A site made largely of nonpolar side chains, with charged groups and backbone atoms among them, poses a problem of balance: a binder must cover the oily surface without stranding polar groups away from water. Here the site belongs to a bacterial SCP2 domain-containing protein, and the binder is a 78-residue minibinder with a short strand, a connecting loop and two helices.

Target sequence: MPSIYTKDWYDELKGLLNRNEEVQKHAPRGKLKALAELYGDGQSPYLPDGQKLFFVVHLDDGKCTDYYEVDQPPPRKECDFIFVVPATVFEGVAAGEVDPVEAGLKGTIKITGDMRILIKHAELVNVVYEVYSKEVETTWPKGKPPY

Starting binder sequence: SVNYGGPAALLHGLNMAMFAQAILILRKRLAENAGSDSDETKEDKELLAMAKKALARSREVKKRVRREMAELEAKRQQ

The predicted pose of the binder on its target:
């Protein structure tokens, strides 16, 4: 079972997008580049206060062709989507302890990008969830949220 | 403690957060442009309706999947 923030854990995320033809049917067409910025908010044992993690995801017709961590973010205008998420919210959503709808409505998660793409392809992530919800578990070596 | 579908649950949760934030943004834009009949306002109204449907659908999917996972866990303990 992969631990949070490890290569194996990221590879499971990549695999969820790439393994299933039904998932691919719902994917947007074309190339997309997404940036995720996670930041320490003083409460996560996995990401200390004042520290950030940056991840870049490349999608091509819904296939994840690349997924990597960087020390410095690429220019924002090169990214189709940008997600800025406090570490405890990111970890809490993964653990089922944080209500993501509330986080979105309060602006705790900040999202930049073309909302039309997200809304028009809304079923993509439902299919991923339905198919893979029981396949992958996360290990929490420093404690599962709420810690 | 088992966290069923950990990465899949994360992606699904972030997706719901995105729909919720889109609803907030679209509501605000439509309020600021009240009375306008522009093409942009018509598109925003359509997108708002779609985002609301998307969020409701995703909540329903989450409820169903969580119920199914609870049933599987109960069977494993028999």
């Amino acid at each position: 079972m992969p631990s949070i923030y490890t290569k194996d854990w990221y590879d499971e995320l990549k695999g969820l997008l790439n393994r299933n033809e039904e998932v691919q049917k719902h994917a947007p067409r074309g190339k997309l580049k997404a940036l995720a910025e996670l930041y320490g908010d003083g409460q996560s044992p996995y990401l200390p206060d004042g520290q950030k993690l940056f991840f870049v995801v490349h999608l091509d017709d819904g296939k994840c062709t690349d997924y990597y961590e960087v020390d410095q973010p690429p220019p924002r205008k090169e990214c189709d989507f940008i997600f800025v998420v406090p570490a405890t919210v990111f970890e809490g959503v993964a653990a089922g302890e944080v209500d993501p709808v509330e986080a979105g409505l309060k602006g705790t998660i900040k999202i930049t990008g073309d909302m039309r793409i997200l809304i028009k392809h809304a079923e993509l992530v439902n299919v991923v969830y339905e198919v893979y919800s029981k396949e992958v578990e996360t290990t929490w070596p420093k404690g599962k949220p709420p810690y | 403690s088992v966290n069923y579908g950990g990465p899949a649950a994360l992606l699904h949760g972030l997706n719901m957060a995105m729909f919720a934030q889109a609803i907030l943004i679209l509501r605000k834009r439509l309020a600021e442009n009240a009375g306008s009949d522009s093409d942009e306002t018509k598109e925003d109204k359509e997108l708002l309706a779609m985002a609301k449907k998307a969020l409701a659908r995703s909540r329903e999917v989450k409820k169903r999947v969580r119920r199914e996972m609870a049933e599987l866990e109960a069977k494993r303990q028999q």

All structures and binding effects described here are inferred by computation, not observed. Substitutions are made in the best binder so far, called the working design. Residues belong to the binder unless identified as the target's.

## Variant 1: position 6

Changing glycine 6 to serine, in the loop, leaves predicted affinity about level. The residue's backbone hydrogen bond moves from target Val136 to target Ala94. Ala9 gains contact with target Tyr129 while the strand loses contacts, perhaps an even trade. The starting sequence remains the working design.

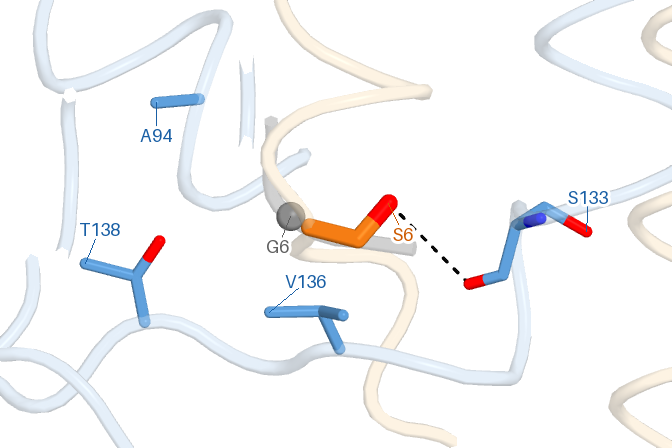
Glycine 6 to serine, with the old residue gray, the new one orange, and target Ala94, Ser133, Val136 and Thr138 blue. The close-ups each come from a single predicted structure, whose polar contacts are dashed; the text goes by what most predictions agree on, which may be fewer bonds.

## Variant 2: positions 10, 26 and 29

Converting leucine 10, leucine 26 and arginine 29 to phenylalanine, all in the first helix, lowers predicted affinity. Phe10 keeps target Phe90, Val93 and Ala94 but loses target Trp9. Phe26 settles against target Ile119, and position 29 still has no steady partner. A rigid ring may fit poorly at position 10, though its effect is not isolated. The variant is dropped.

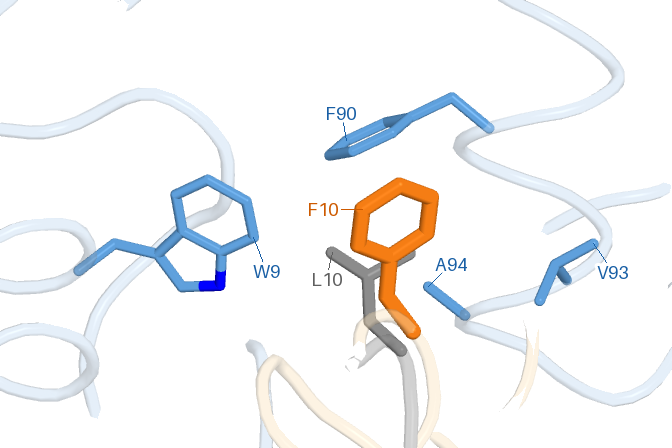
Leucine 10 to phenylalanine, with target Trp9, Phe90, Val93 and Ala94.

## Variant 3: positions 50, 57 and 61

In the second helix, methionine 50 to histidine, arginine 57 to lysine and valine 61 to alanine give a predicted loss. Lys57 preserves the salt bridge to target Glu123, and His50 trades contact with target Lys120 for a hydrogen bond to the backbone of target Ile119. Both Ala61 and His12 lose packing against target Asn126, suggesting thinner coverage there. Nothing is kept.

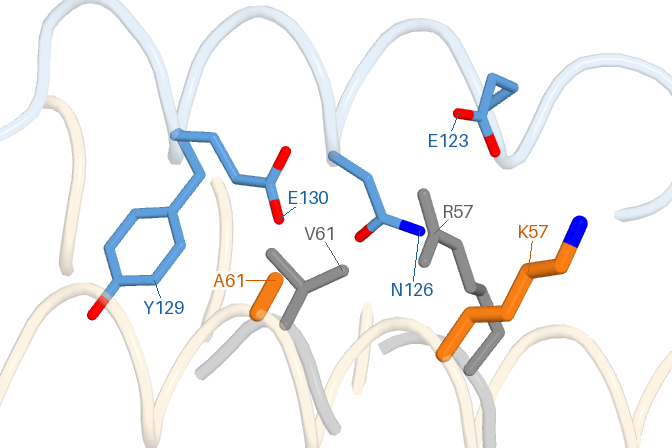
Valine 61 to alanine and arginine 57 to lysine, with target Glu123, Asn126, Tyr129 and Glu130.

## Variant 4: positions 13 and 18

Predicted affinity is far lower with glycine 13 to asparagine and methionine 18 to leucine. In the working design's first helix, Gly13 grazes target Val93 and Pro100, while Met18 lies against target Phe83, Ile111 and Leu118. The variant cannot be placed reliably on the target, so no new contacts explain the loss. It is discarded.

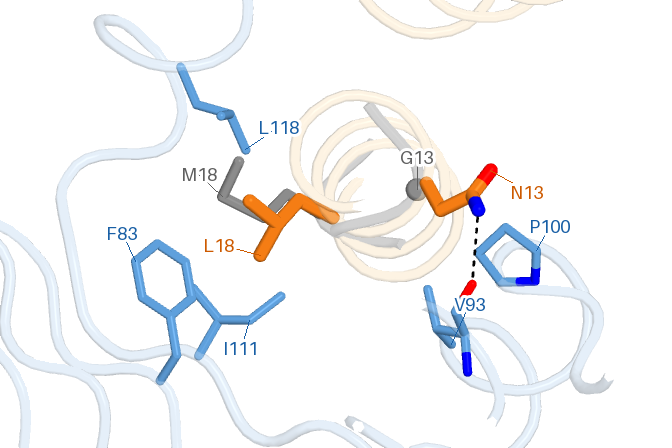
Methionine 18 to leucine and glycine 13 to asparagine, with target Phe83, Val93, Pro100, Ile111 and Leu118.

## Variant 5: positions 13 and 21

Glycine 13 to glutamate with glutamine 21 to tryptophan brings a predicted loss. Glu13 puts a charge against nonpolar target Val93 and Pro100. Farther along the helix, Trp21 meets target Ile111 and Met115 but gives up glutamine's hydrogen bonds to the backbone of target Ile109 and Ile111. Either change could leave polar groups unsatisfied, and neither is kept.

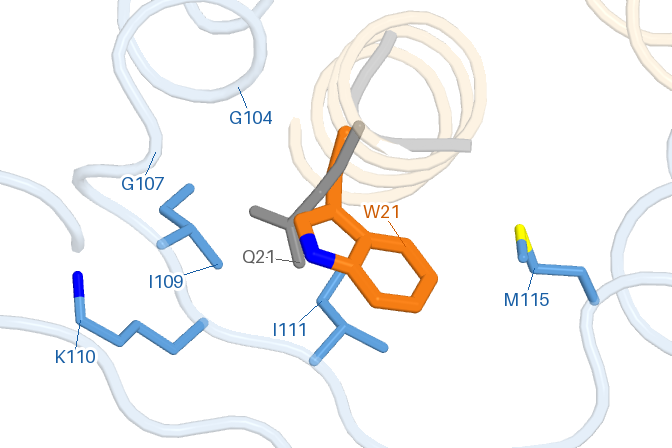
Glutamine 21 to tryptophan, with target Gly104, Ile109, Ile111 and Met115.

## Variant 6: position 24

Shortening leucine 24 to alanine makes little difference to predicted affinity. Either side chain only brushes target Leu105, so this first-helix position apparently has little packing to lose. Leucine stays.

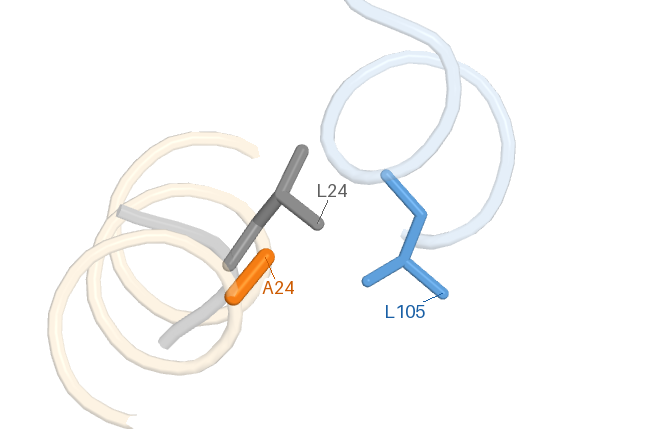
Leucine 24 to alanine, with target Leu105.

## Variant 7: positions 4, 5 and 15

With tyrosine 4 to histidine, glycine 5 to tyrosine and asparagine 15 to serine, predicted affinity is essentially unchanged. In the strand, His4 gains a hydrogen bond to target Glu137, which may offset the loop's lost backbone bonds to target Ser133 and Val136. Ser15 retains contact with target Val125. The working design stands.

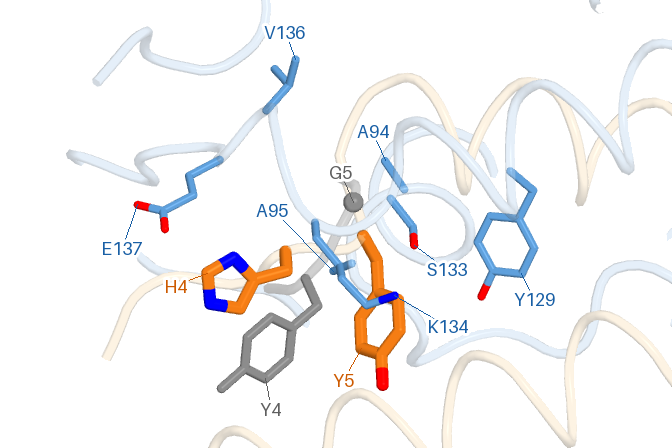
Glycine 5 to tyrosine and tyrosine 4 to histidine, with target Ala94, Tyr129, Ser133, Val136 and Glu137.

## Variant 8: positions 19 and 22

Phenylalanine 19 to leucine and alanine 22 to serine, both in the first helix, raise predicted affinity. Their partners are unchanged: target Ile119 and Ala122 for position 19, and target Met115 for position 22. Met16 gains target Pro100, while Gln21 loses its hydrogen bond to target Ile111. These contacts do not clearly explain the gain. The variant becomes the working design.

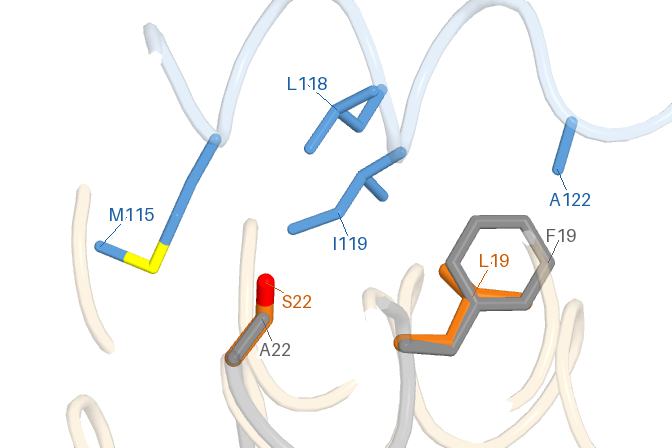
Phenylalanine 19 to leucine and alanine 22 to serine, with target Met115, Leu118, Ile119 and Ala122.

## Variant 9: position 18

Changing methionine 18 to alanine yields a predicted gain. The methyl group still meets target Ile111 and Leu118, though contact with target Phe83 goes, and distant Leu72 now reaches target Lys134. Alanine favors helices and has no flexible side chain to immobilize, so it may cover this nonpolar patch at less cost. Ala18 is carried forward.

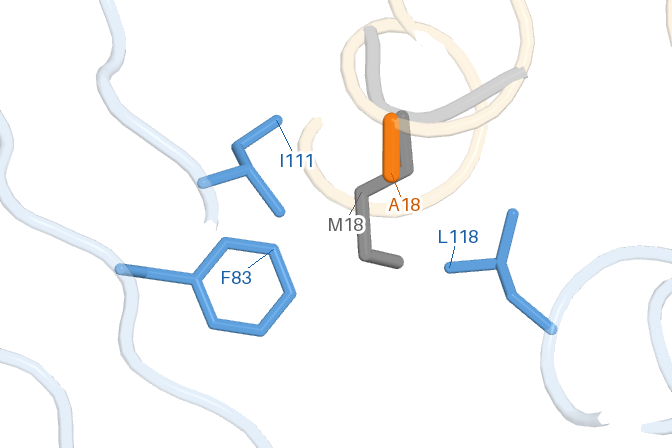
Methionine 18 to alanine, with target Phe83, Ile111 and Leu118.

## Variant 10: position 7

At the start of the first helix, proline 7 to phenylalanine lowers predicted affinity. The new ring keeps target Trp9 and Leu13 but loses target Val136. Leu11, Ala17 and Leu19 also lose contacts while Leu10 and Gln21 gain others, suggesting that the bulk nudges the helix. Proline is retained.

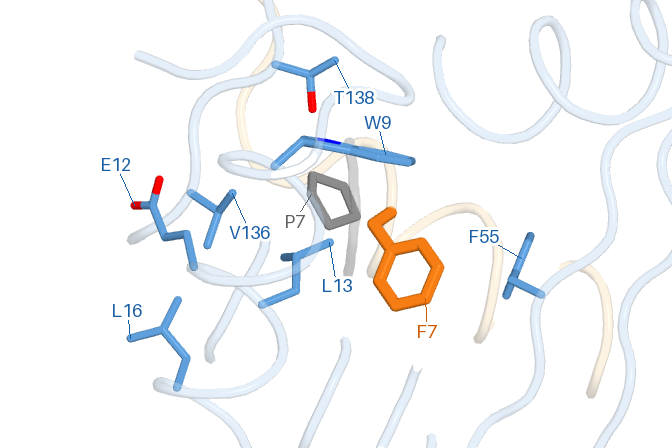
Proline 7 to phenylalanine, with target Trp9, Leu13 and Val136.

## Variant 11: positions 3, 61 and 72

Predicted affinity holds about steady after asparagine 3 to aspartate, valine 61 to isoleucine and leucine 72 to glutamate. Asp3 and Glu72 form salt bridges with target Lys144 and Lys134, respectively, and Ile61 adds target Tyr129. However, position 3 loses hydrogen bonds to target Thr138 and Trp140, and pairing charges means partly stripping them of water. The effects may cancel, and the variant is not adopted.

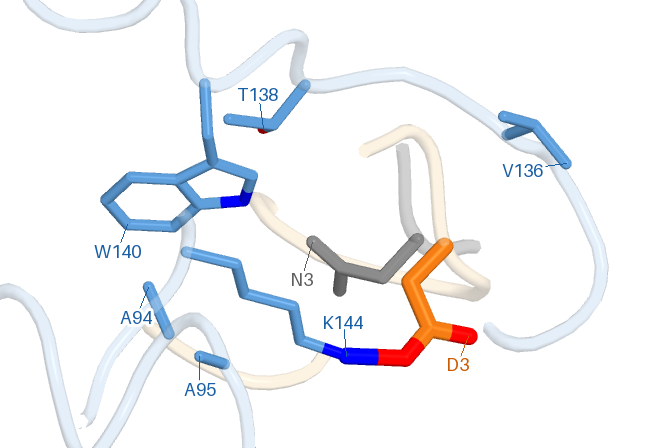
Asparagine 3 to aspartate, with target Thr138, Trp140 and Lys144.

## Variant 12: positions 4, 10 and 22

Predicted affinity is higher with tyrosine 4 to phenylalanine, leucine 10 to alanine and serine 22 to lysine. Phe4 exchanges target Lys134 for target Ser133. Ala10 releases target Trp9 but keeps target Phe90 and Ala94, and Lys22 reaches the backbone of target Gly113 with a hydrogen bond. Pro7, Ala8 and Ala9 acquire new partners, so less bulk at position 10 may let the helix settle, although no substitution can be credited alone. All three enter the working design.

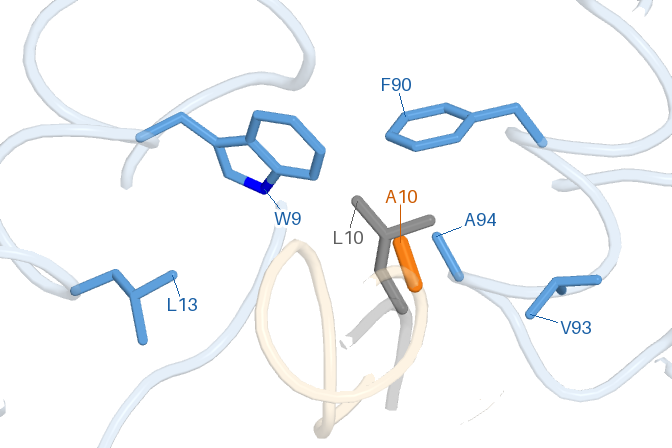
Leucine 10 to alanine, with target Trp9, Leu13, Phe90, Val93 and Ala94.

## Variant 13: positions 1, 66 and 72

Serine 1 to tyrosine, arginine 66 to aspartate and leucine 72 to tyrosine produce a predicted loss. Tyr1 preserves backbone pairing with target Trp140, and position 72 has no steady partner before or after. In the second helix, Asp66 bonds to target Tyr129 in place of arginine's bond to the backbone of target Gly96. Losing that long hydrogen-bond donor may contribute. The variant is set aside.

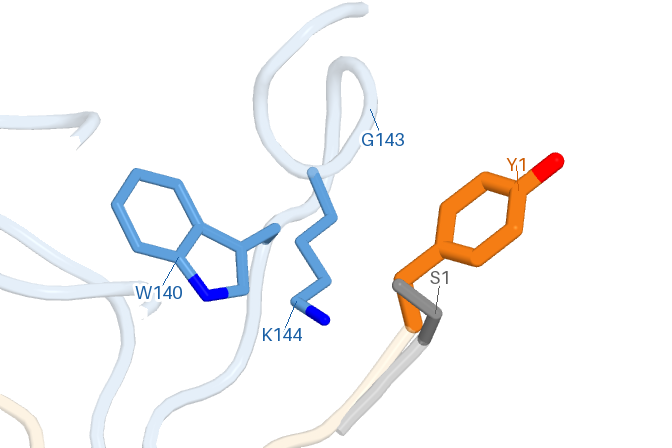
Serine 1 to tyrosine, with target Trp140, Gly143 and Lys144.

## Variant 14: positions 3 and 10

Combining asparagine 3 to threonine with alanine 10 to tyrosine lowers predicted affinity. Thr3 reproduces asparagine's contacts. Tyr10 adds target Trp9 and Leu13 and a hydrogen bond to target Tyr67, but Phe4, Pro7 and Leu14 lose packing. The ring may win its contacts at its neighbors' expense. Neither substitution is kept.

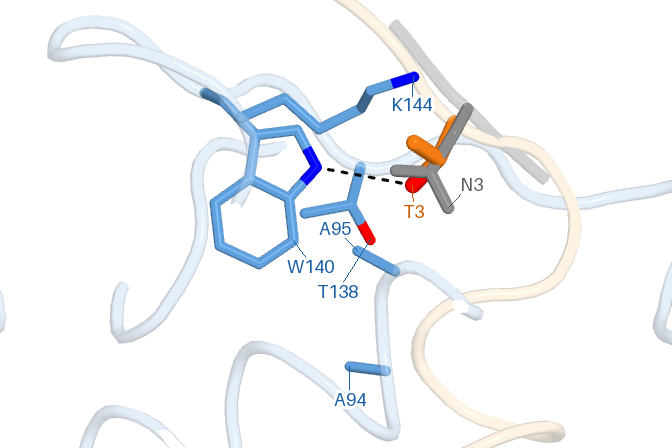
Asparagine 3 to threonine, with target Thr138, Trp140 and Lys144.

## Variant 15: positions 2, 12 and 58

Valine 2 to lysine, histidine 12 to tyrosine and serine 58 to alanine cause a large predicted loss. Lys2 leaves target Glu137 for target Met1. His12 and Ser58 hydrogen-bond to target Asn126 from separate helices, and neither replacement does so, although Tyr12 keeps the surrounding packing. A covered amide deprived of partners is a plausible cause. The working design is unchanged.

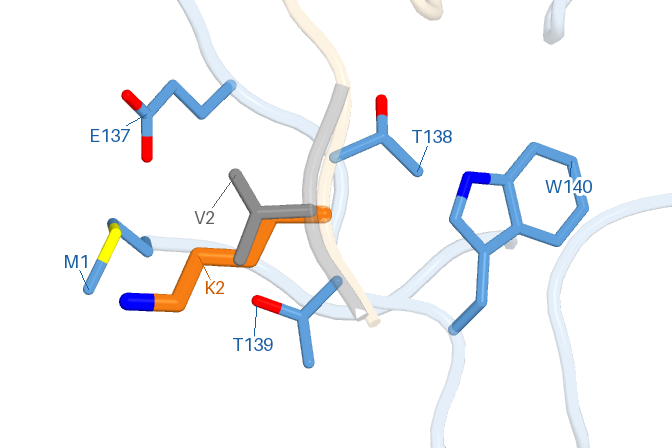
Valine 2 to lysine, with target Met1 and Glu137 through Trp140.

## Variant 16: positions 10 and 65

Alanine 10 to valine with valine 65 to threonine leaves predicted affinity much the same. Val10 meets target Phe90 and Ala94 just as alanine does, suggesting room for modest growth. In the second helix, Thr65 keeps target Tyr129 but loses target Glu130. The variant is not carried forward.

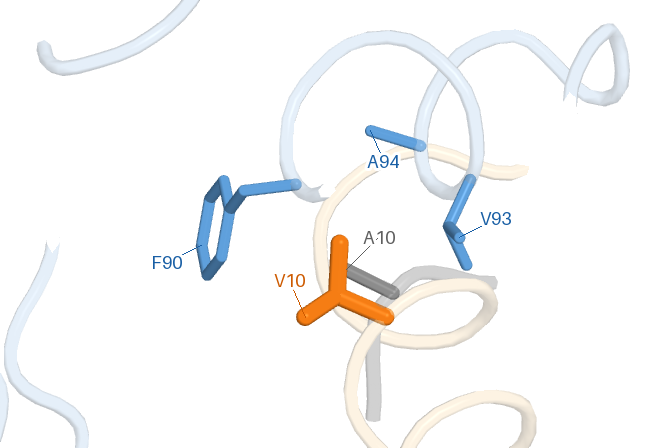
Alanine 10 to valine, with target Phe90, Val93 and Ala94.

## Variant 17: positions 8 and 26

After alanine 8 to phenylalanine and leucine 26 to glycine, predicted affinity is far lower. Position 8 loses target Val128, Tyr129 and Tyr132, and position 26 loses target Met115. The binder shifts, and its strand no longer pairs with target Thr138 and Trp140. The ring may not fit where a methyl group sits, and glycine may weaken the first helix. Both are discarded.

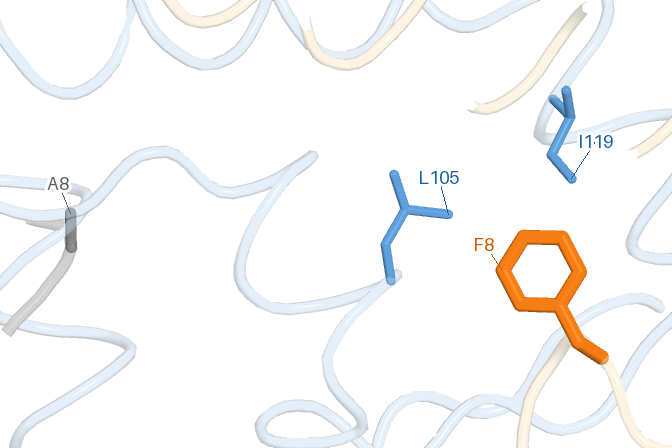
Alanine 8 to phenylalanine, with the old binder superimposed on the new pose and target Leu105 and Ile119 drawn.

## Variant 18: positions 8 and 12

Alanine 8 to glycine and histidine 12 to tyrosine give a predicted loss. Gly8 only skims target Val128, Tyr129 and Tyr132, while Tyr12 loses target Val125 and again lacks the hydrogen bond to target Asn126. The missing methyl group and missing bond may both matter. Ala8 and His12 stay.

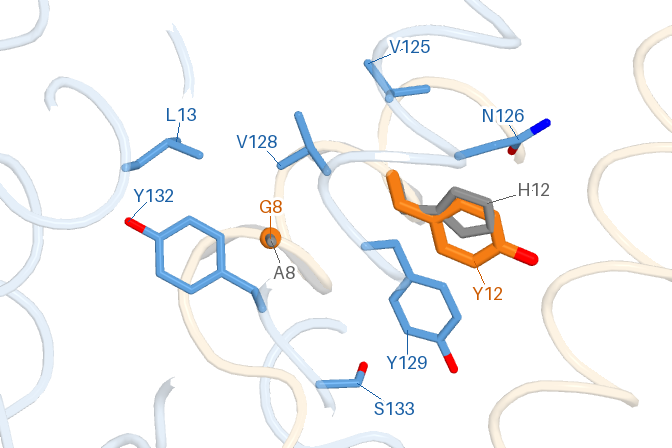
Histidine 12 to tyrosine and alanine 8 to glycine, with target Val125, Asn126, Val128, Tyr129 and Tyr132.

## The final design

The best design is variant 12, with predicted affinity far higher than at the start. It differs from the starting binder in carrying Phe4, Ala10, Ala18, Leu19 and Lys22.

Final binder sequence: SVNFGGPAAALHGLNMAALAQKILILRKRLAENAGSDSDETKEDKELLAMAKKALARSREVKKRVRREMAELEAKRQQ

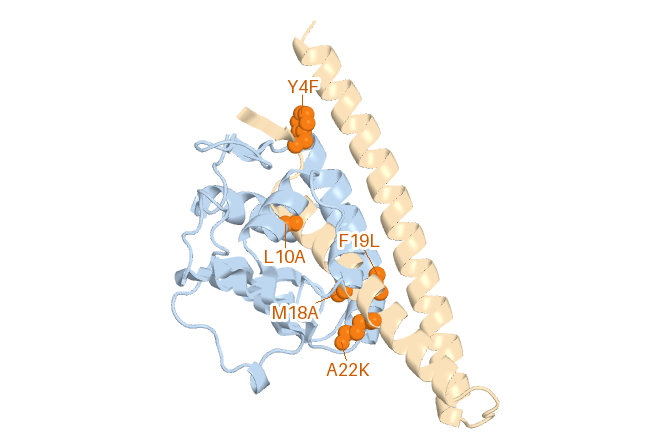
The final complex, with the target pale blue, the binder pale orange and side chains that differ from the start as orange spheres.

The predictions favor a first helix that presents compact side chains to the nonpolar surface: Pro7 against target Trp9 and Leu13, Ala8 against target Val128, Tyr129 and Tyr132, alanine or valine at position 10 against target Phe90 and Ala94, and Ala18 against target Ile111 and Leu118. Of these preferences, only those at positions 7 and 18 rest on single substitutions.

They also favor partners for the target's polar groups: His12 and Ser58 for target Asn126, and the long donors Gln21, Lys22 and Arg66 for the target backbone, with the strand paired to target Thr138 and Trp140. Extra salt bridges at positions 3 and 72 bring no evident predicted gain. Largely on the evidence of combined substitutions, the predictions argue against aromatic rings at positions 7, 8, 10 and 21, glycine at 8 or 26, tyrosine at 12, and asparagine or glutamate in place of Gly13.